# A minibinder against an IS30 family transposase

The surface covered by this 71-residue minibinder comprised two helices and their adjoining loops on an IS30 family transposase from Candidatus Microthrix sp., possibly a single domain of the protein. All structures and binding outcomes here were computed, not measured.

Target sequence: MSAIGHWEGELIIGARNQSAALTLVERSSGLQLAYQLPNDYQADRVIEVLVRWLQDTPAEMCQSLTWDRGTEMAHWEVLANGWGLPVFFCDPHAPWQRPKNENSNRQLRFWFPKGTDLRDYSQADYDHACGVLNAQPRRQYGLQSAGERYAGALACADR

Starting binder: MVTLVAKSIPLSDGSEGNGYLYFASVAKSSGPPPTPEDKAIIRDNNRKHRFKSLEEAKATFESLGFKVELE

Here is the predicted structure of the unmutated complex.
Amino acid sequence: MSAIGHWEGELIIGARNQSAALTLVERSSGLQLAYQLPNDYQADRVIEVLVRWLQDTPAEMCQSLTWDRGTEMAHWEVLANGWGLPVFFCDPHAPWQRPKNENSNRQLRFWFPKGTDLRDYSQADYDHACGVLNAQPRRQYGLQSAGERYAGALACADR
Amino acid sequence: MVTLVAKSIPLSDGSEGNGYLYFASVAKSSGPPPTPEDKAIIRDNNRKHRFKSLEEAKATFESLGFKVELE
């Protein structure tokens, strides 16, 4: 059983590298989140979304964030120094460091295909897709969904 | 206690009015490293408050015993 509150994050990229969505996966539960980036995916926009995510996420679920490398995370020290969230960056030669993100990206691409402009989907569209994915029973979790595992782990930590 | 710096991040949907998120961060300069208790206090107050200015953030963390600079 993995400890709770360890997230994997990255951007999924839209057509011609002109848009992105920010994705997060909680490692122990498999819970998927995705966030609209409506104008651009530069560092100011990415840190804004991540700080809002931190504000909406219980502190027990904010233990670490592992991120794919990129200039979009230039402001990573804000998370560490202001919210106490350690940030780790993947070795580009060690893809096993983020196995949950690979699966999340494949599943999200059914909803948000390559070649589309990811700014054209609303946050409600991202929330709906993630809600469906987080409600799916998973054989690897004994037919629990990621949502059920996340809620259960949070309830135990909150006691 | 450690030295903090009051900072802001522009918000993408707040082009009018107060379009900023205000908070305090551990300063990179020399000084004692934060204890686990300091980190919790800083994190909890950044989560709890919706500061309306750098000065409000600074005053709040000074009232908690931190030295606070403006960036």
């Amino acid at each position: 059983m993995s400890a709770i509150g360890h997230w994997e994050g990255e951007l999924i990229i839209g057509a011609r590298n002109q848009s992105a969505a920010l994705t997060l996966v909680e490692r122990s539960s498999g819970l998927q989140l995705a966030y609209q980036l409506p104008n651009d995916y530069q560092a100011d926009r990415v840190i804004e979304v991540l700080v809002r995510w931190l504000q909406d996420t219980p502190a027990e679920m904010c233990q670490s964030l592992t991120w794919d490398r990129g200039t979009e995370m230039a402001h990573w020290e804000v998370l560490a120094n202001g919210w106490g969230l350690p940030v780790f960056f993947c070795d580009p030669h060690a893809p096993w460091q983020r196995p949950k993100n690979e699966n999340s990206n494949r599943q999200l691409r059914f909803w948000f295909p390559k070649g589309t402009d990811l700014r054209d989907y609303s946050q409600a569209d991202y929330d709906h897709a993630c809600g469906v994915l987080n409600a799916q029973p998973r054989r690897q979790y004994g037919l629990q969904s990621a949502g059920e595992r996340y809620a259960g782990a949070l309830a135990c930590a909150d006691r | 206690m450690v030295t903090l710096v009051a900072k802001s991040i522009p918000l993408s949907d707040g082009s009018e009015g107060n379009g900023y998120l205000y908070f305090a961060s551990v300063a990179k300069s020399s000084g004692p490293p934060p204890t686990p208790e300091d980190k919790a206090i800083i994190r909890d107050n950044n989560r709890k408050h919706r500061f309306k200015s750098l000065e409000e953030a600074k005053a709040t963390f000074e009232s908690l015993g931190f030295k606070v600079e403006l960036e």

At the start, the binder's first strand lay along the target helix bearing Arg45, Glu48 and Arg52. Its second strand and first helix met the target near Asn81 and Trp83. Each variant changed several binder residues and was compared with the baseline, the leading design at that point.

## Ile9Val, Val26Leu, Ile42Lys and Arg47Thr

The prediction was that Ile9Val, Val26Leu, Ile42Lys and Arg47Thr weakened binding. The variant could not be placed reliably on the target, so the baseline stayed. Binder Ile9 had rested against target Ile47, while binder Arg47, on the helix, had hydrogen-bonded to the backbone of target Leu54 and Thr57. Threonine probably lacked that reach.

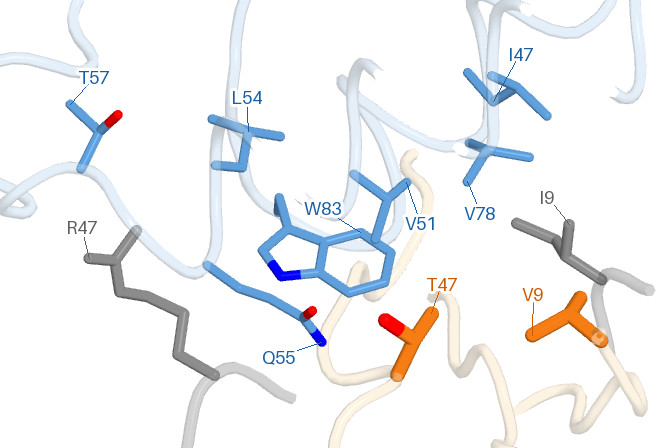
Arg47Thr and Ile9Val (old side chains gray, new orange) are overlaid on the baseline pose near target Ile47, Leu54 and Thr57 (blue). In every panel, a dashed line is a polar contact in that particular model; the description keeps to bonds found in a majority of the models.

## Ser29Ala, Glu37Asp and Asn46Leu

The Ser29Ala, Glu37Asp and Asn46Leu variant was predicted to reduce affinity. It had no dependable pose and was dropped. Of these residues, only helix residue Asn46 had made steady contact, lying against target Trp83 and hydrogen-bonding to the Gly82 backbone. Leucine's side chain cannot form that bond, a plausible cause.

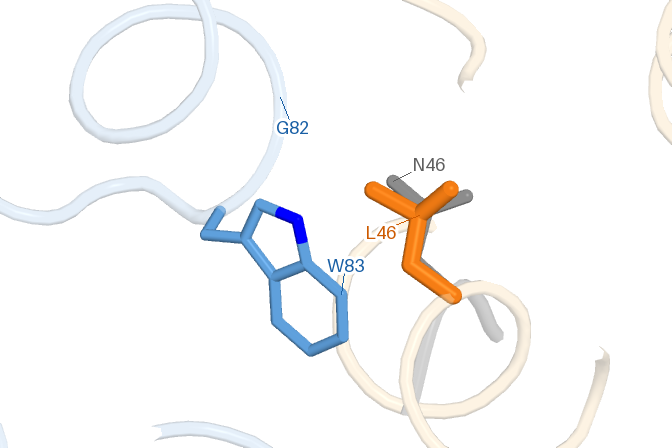
Asn46Leu is shown with target Gly82 and Trp83.

## Ile9Lys, Ser25Thr, Asn46His and Arg47Met

Ile9Lys, Ser25Thr, Asn46His and Arg47Met together disfavored binding in the model. The pose became uncertain, and none was kept. Both helix residues that had bonded to the target backbone were replaced, and a charge took the place of the hydrocarbon beside target Ile47. Any of these could have mattered.

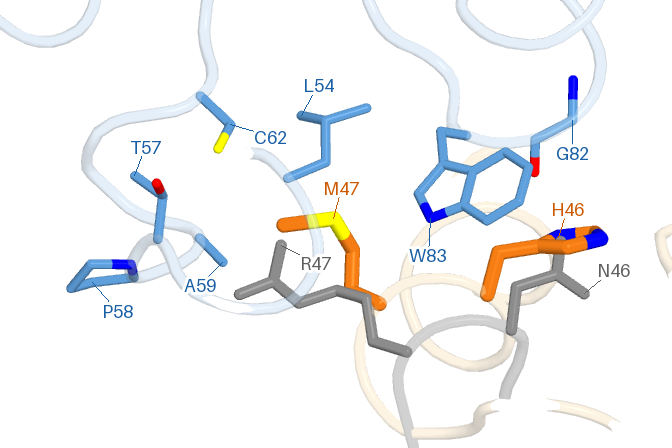
Arg47Met and Asn46His are shown with target Leu54, Thr57, Gly82 and Trp83.

## Ile9Val, Phe23Gly and Ser25Trp

Ile9Val, Phe23Gly and Ser25Trp were expected to weaken binding. No convincing complex emerged, and the baseline stood. On the second strand, Phe23 had covered target Val78 and Trp83, and Ser25 had touched target Asn81. Glycine probably left the hydrophobic patch bare, while tryptophan may have crowded its neighbors.

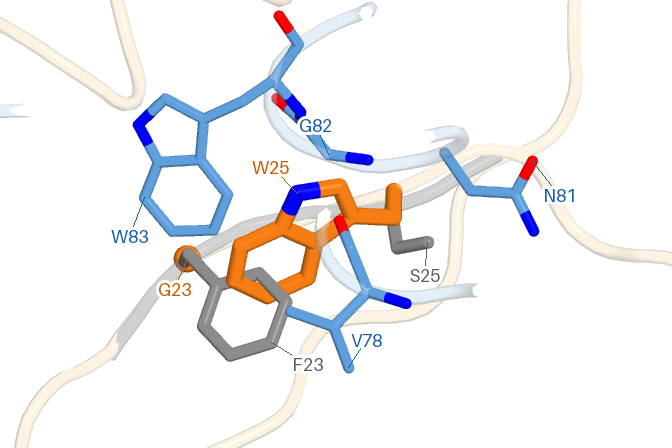
Ser25Trp and Phe23Gly are overlaid on the baseline pose near target Val78, Asn81 and Trp83.

## Ser12Gly, Phe23Glu and Arg50Ile

For the modelled complex, Ser12Gly, Phe23Glu and Arg50Ile formed an affinity-reducing combination. It was set aside without a settled pose. Glycine removed the hydroxyl with which Ser12 had bonded to target Glu48, and glutamate offered a charge to the nonpolar Val78 and Trp83 patch. Both seemed poor matches. Binder loop residue Arg50 had only grazed target Gln55.

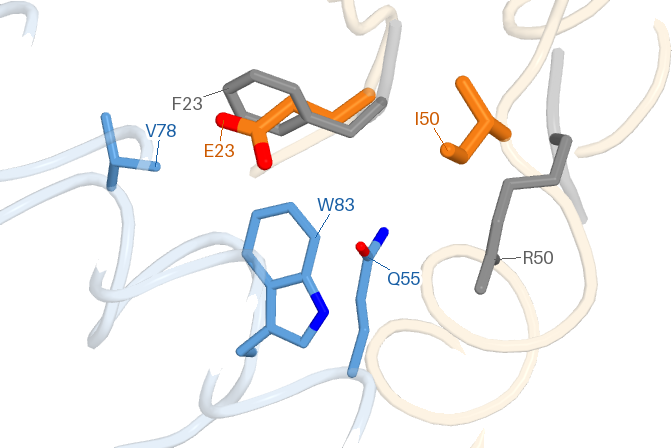
Phe23Glu and Arg50Ile are overlaid on the baseline pose near target Gln55, Val78 and Trp83.

## Leu11Gln, Leu21Phe, Arg47Met and Arg50Ala

Leu11Gln, Leu21Phe, Arg47Met and Arg50Ala were computed to disfavor binding. Placement was again unreliable, and the baseline remained. Strand residues Leu11 and Leu21 had leaned on target Glu48 and Val51, respectively. Phenylalanine may have been too bulky at 21, and methionine lacked the hydrogen-bond donors of Arg47.

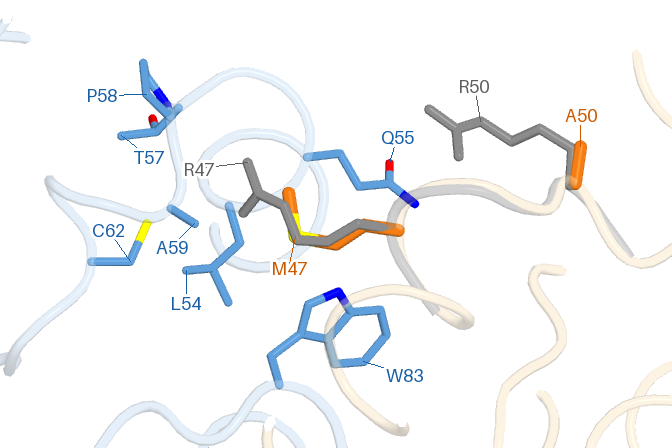
Arg47Met and Arg50Ala are overlaid on the baseline pose near target Leu54, Gln55 and Thr57.

## Ala24Lys, Arg43Val and Arg50Lys

The model suggested that Ala24Lys, Arg43Val and Arg50Lys weakened binding. It found no trustworthy pose, and the changes were discarded. Helix residue Arg43 had lain against target Trp83, which the shorter valine might not reach. Lysine also added bulk where Ala24 had skimmed target Asn81 and Gly82.

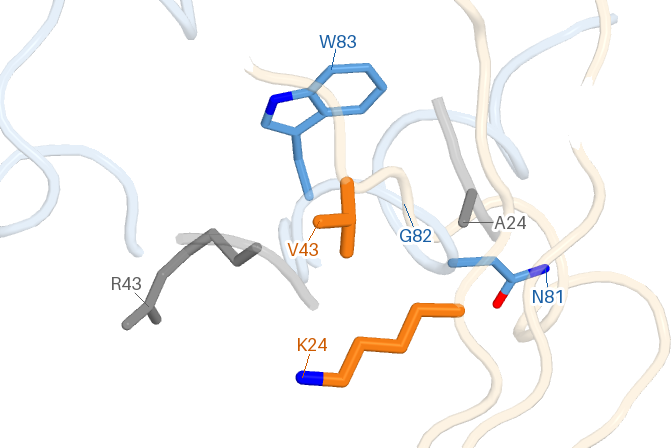
Arg43Val and Ala24Lys are overlaid on the baseline pose near target Asn81, Gly82 and Trp83.

## Ser12His, Ser15Lys, Ser25Gln and Arg43Tyr

The Ser12His, Ser15Lys, Ser25Gln and Arg43Tyr variant was predicted to enhance affinity greatly, and became the baseline. His12 kept serine's hydrogen bonds to target Glu48 and its contact with Arg45, while also nestling against target Pro38 and Glu48. Tyr43 spread across target Gly82, Trp83 and Gly84. Gln25 stayed on target Asn81, and Lys15 made no lasting contact.

Elsewhere, binder Leu21 reached target Trp83, and binder Asp13 no longer sat close to the like charge of target Glu48. Binder Val26 lost its backbone bond to target Asn81, and Arg47 its contact with Trp83. Broader coverage and less repulsion may explain the gain, but no single change could be credited.

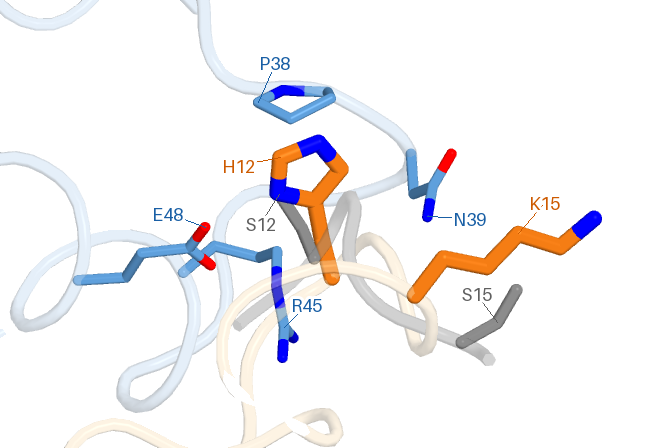
Ser12His and Ser15Lys are shown with target Pro38, Asn39, Arg45 and Glu48.

## Ile9His, Leu11Met, Ala24Ser and Arg47Met

Ile9His, Leu11Met, Ala24Ser and Arg47Met strongly disfavored predicted binding. The variant lacked a credible pose and was not retained. Methionine again removed the group that had bonded to the backbone of target Leu54 and Thr57, while histidine brought polarity beside target Ile47. Their effects could not be separated.

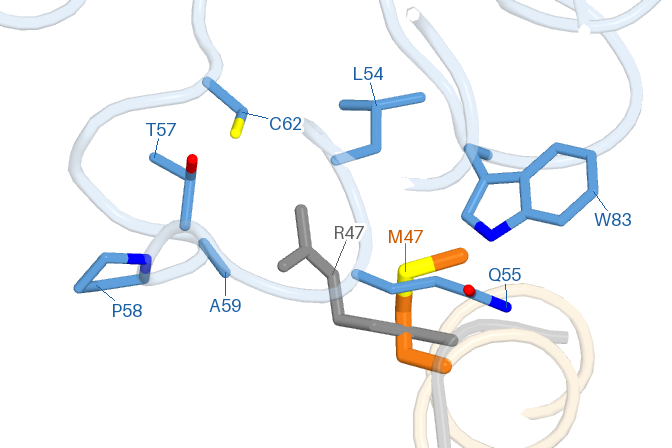
Arg47Met is overlaid on the baseline pose near target Leu54, Thr57 and Ala59.

## Leu11Asn, Leu21Val and Ile42Val

The prediction was that Leu11Asn, Leu21Val and Ile42Val strengthened binding, and all were carried forward. Asn11 gave up leucine's contact with target Glu48 and brushed Arg52. Val21 still met target Val51 and Trp83 and added Gln55, while Val42 remained at the fringe of target Gly82. Binder Asp13 gained a salt bridge to target Arg52, and binder Arg50 bonded to the Gln55 backbone. Smaller side chains may have let this helix sit closer.

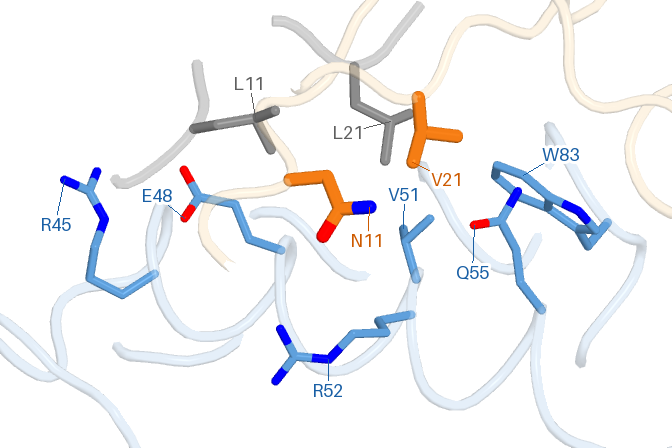
Leu21Val and Leu11Asn are shown with target Glu48, Val51, Arg52 and Gln55.

## Asn11Trp, Phe23Leu and Arg47Glu

The Asn11Trp, Phe23Leu and Arg47Glu variant sharply reduced computed affinity. With its placement unresolved, it was dropped. Glutamate cannot donate hydrogen bonds to backbone carbonyls as arginine can. Leucine offered target Val78 and Trp83 less surface than Phe23 had, and tryptophan added bulk near target Arg52. Each was a possible liability.

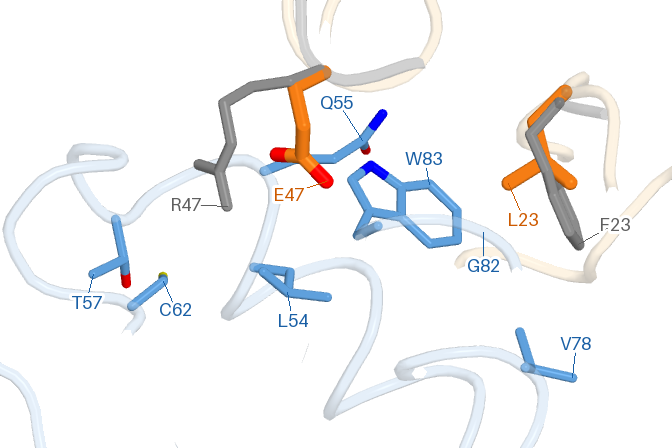
Arg47Glu and Phe23Leu are overlaid on the baseline pose near target Leu54, Thr57, Val78 and Trp83.

## Ala24Met, Arg47Gly and Arg50Lys

Ala24Met, Arg47Gly and Arg50Lys were modelled as strongly disfavoring binding. No clear pose survived, and the baseline held. The two arginines had bonded to the backbone of target Leu54, Gln55 and Thr57. Glycine has no side chain to do so and tends to destabilize helices, while lysine may have imitated Arg50 poorly.

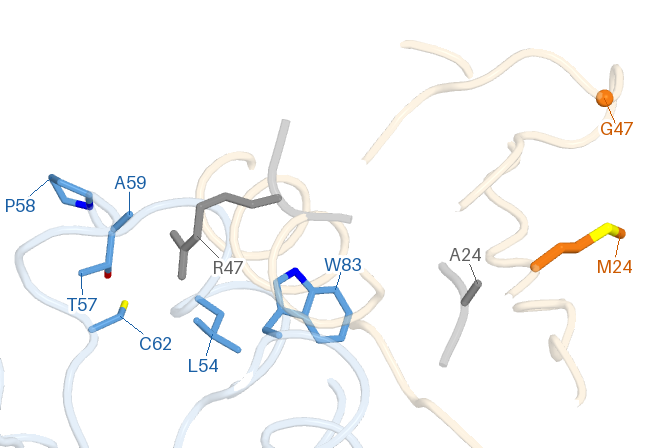
Arg47Gly and Ala24Met are overlaid on the baseline pose near target Leu54, Thr57 and Trp83.

## Pro10Ala, His12Phe and Tyr43Arg

Pro10Ala, His12Phe and Tyr43Arg were expected to weaken binding and were not adopted. Ala10 touched target Glu48 as proline had, but Phe12 lost histidine's hydrogen bond to it and made no consistent contact. Arg43 kept only target Trp83 from tyrosine's wider footprint. A nonpolar ring facing an acidic side chain was one plausible cause.

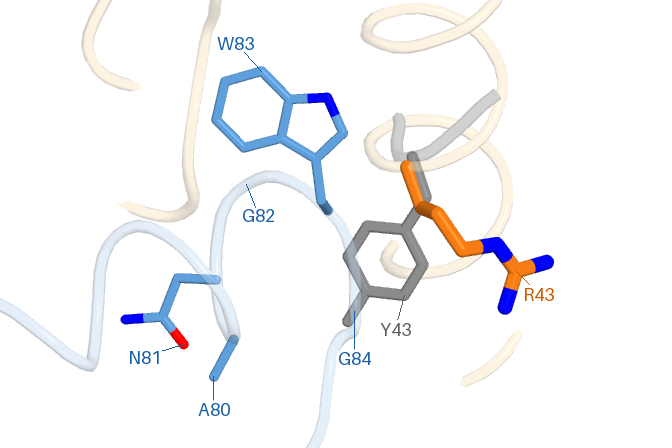
Tyr43Arg is shown with target Gly82, Trp83 and Gly84.

## Gly17Phe, Ala40Glu and Tyr43Arg

The Gly17Phe, Ala40Glu and Tyr43Arg variant was predicted to enhance affinity and became the baseline. Positions 17 and 40 had no steady contact before or after. Arg43 met target Trp83 and Gly84 but left Gly82. Binder His12 gained a backbone hydrogen bond with target Arg52, while the Asp13 salt bridge and Val21's contact with Trp83 disappeared.

These contacts did not clearly explain the gain. Tyr43Arg had now accompanied both outcomes, which cast more suspicion on the previous variant's other changes.

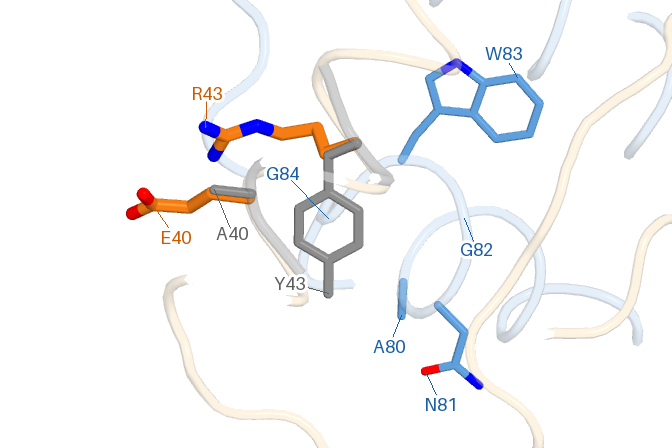
Tyr43Arg and Ala40Glu are shown with target Asn81, Gly82, Trp83 and Gly84.

## His12Tyr, Gly14Leu and Val21Ile

His12Tyr, Gly14Leu and Val21Ile heavily disfavored binding in the model. The pose could not be established, and none was kept. His12 had bonded to target Glu48 and Arg52, and the longer tyrosine may have misfitted there. Leucine could also have strained the loop where Gly14 skirted target Gln36 and Pro38.

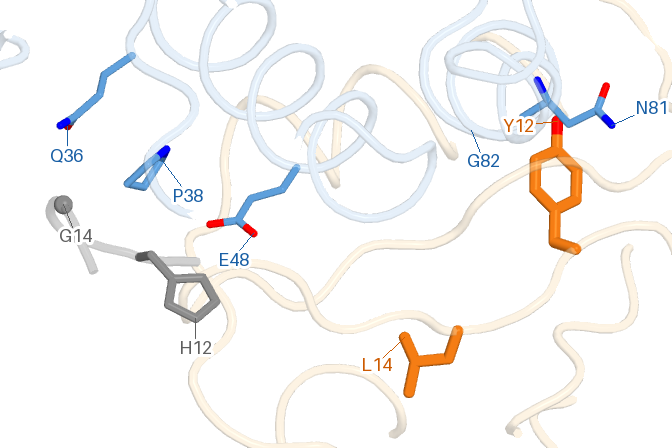
His12Tyr and Gly14Leu are overlaid on the baseline pose near target Gln36, Pro38 and Glu48.

## Lys7Glu, Lys15Arg and Val21Ile

The calculation suggested that Lys7Glu, Lys15Arg and Val21Ile weakened binding, so the baseline stayed. Arg15 added a hydrogen bond to the backbone of target Pro38, and Ile21 touched target Val51 as well as Gln55. However, Glu7 lost lysine's faint contact with target Val78, and binder Asn11 lost a hydrogen bond to target Arg52. The contacts left the net loss unexplained.

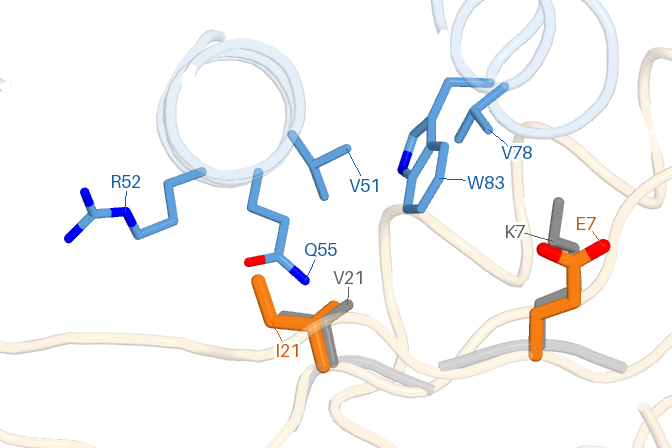
Val21Ile and Lys7Glu are shown with target Val51, Arg52, Gln55 and Val78.

## Asn11Arg, Val26Ile and Gly31Glu

The Asn11Arg, Val26Ile and Gly31Glu variant was roughly affinity-neutral by prediction and was not adopted. Arg11 traded asparagine's hydrogen bond with target Arg52 for contact along it, a bond to Gln55 and a salt bridge with Asp56. Ile26 preserved the backbone pairing with target Asn81, present again in the baseline, and Glu31 made no regular contact. Binder Pro10 reached target Glu48, but His12 lost part of its hold there and Arg50 lost its Gln55 bond. Gains and losses apparently cancelled.

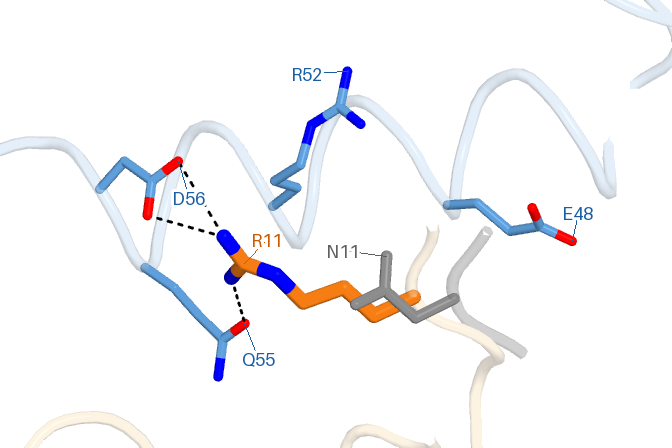
Asn11Arg is shown with target Glu48, Arg52, Gln55 and Asp56.

## The resulting design and the target's preferences

The best design carried Leu11Asn, Ser12His, Ser15Lys, Gly17Phe, Leu21Val, Ser25Gln, Ala40Glu and Ile42Val, with Arg43 restored. Its interface was modelled confidently, and its predicted binding was far better than the starting binder's.

Final binder: MVTLVAKSIPNHDGKEFNGYVYFAQVAKSSGPPPTPEDKEIVRDNNRKHRFKSLEEAKATFESLGFKVELE

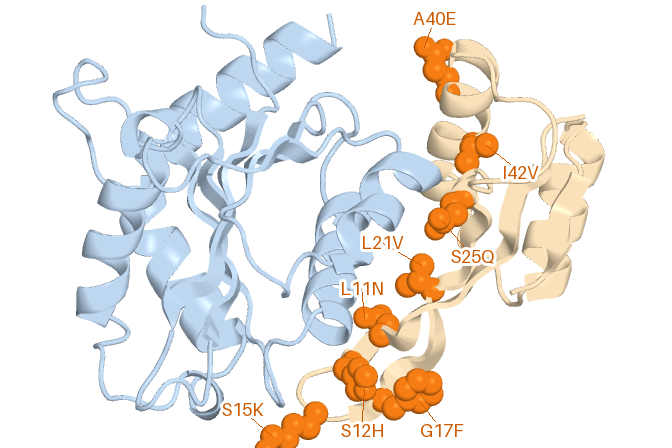
The final complex shows the target in pale blue and the binder in pale orange, with side chains that differ from the start as orange spheres.

Although no change was tested alone, the predictions favored surrounding target Trp83 with aromatic Phe23, a long arginine or tyrosine at 43, and Asn46 bonded to the Gly82 backbone. They also favored hydrogen-bond donors at 47 and 50, specifically arginines, facing the backbone of target Leu54, Gln55 and Thr57.

Along the target's Glu48 to Gln55 helix, they favored Ile9, a polar asparagine or arginine at 11, hydrogen-bonding His12 and compact Val21. Binder Val26 supplied a backbone bond to target Asn81, and Lys28 a positive partner for target Glu77.

The predictions argued against replacing Ile9, Phe23, Asn46 or Arg47, putting phenylalanine or tyrosine at 12, and enlarging Val21 or Ala24. Every variant that did so was computed to bind less well.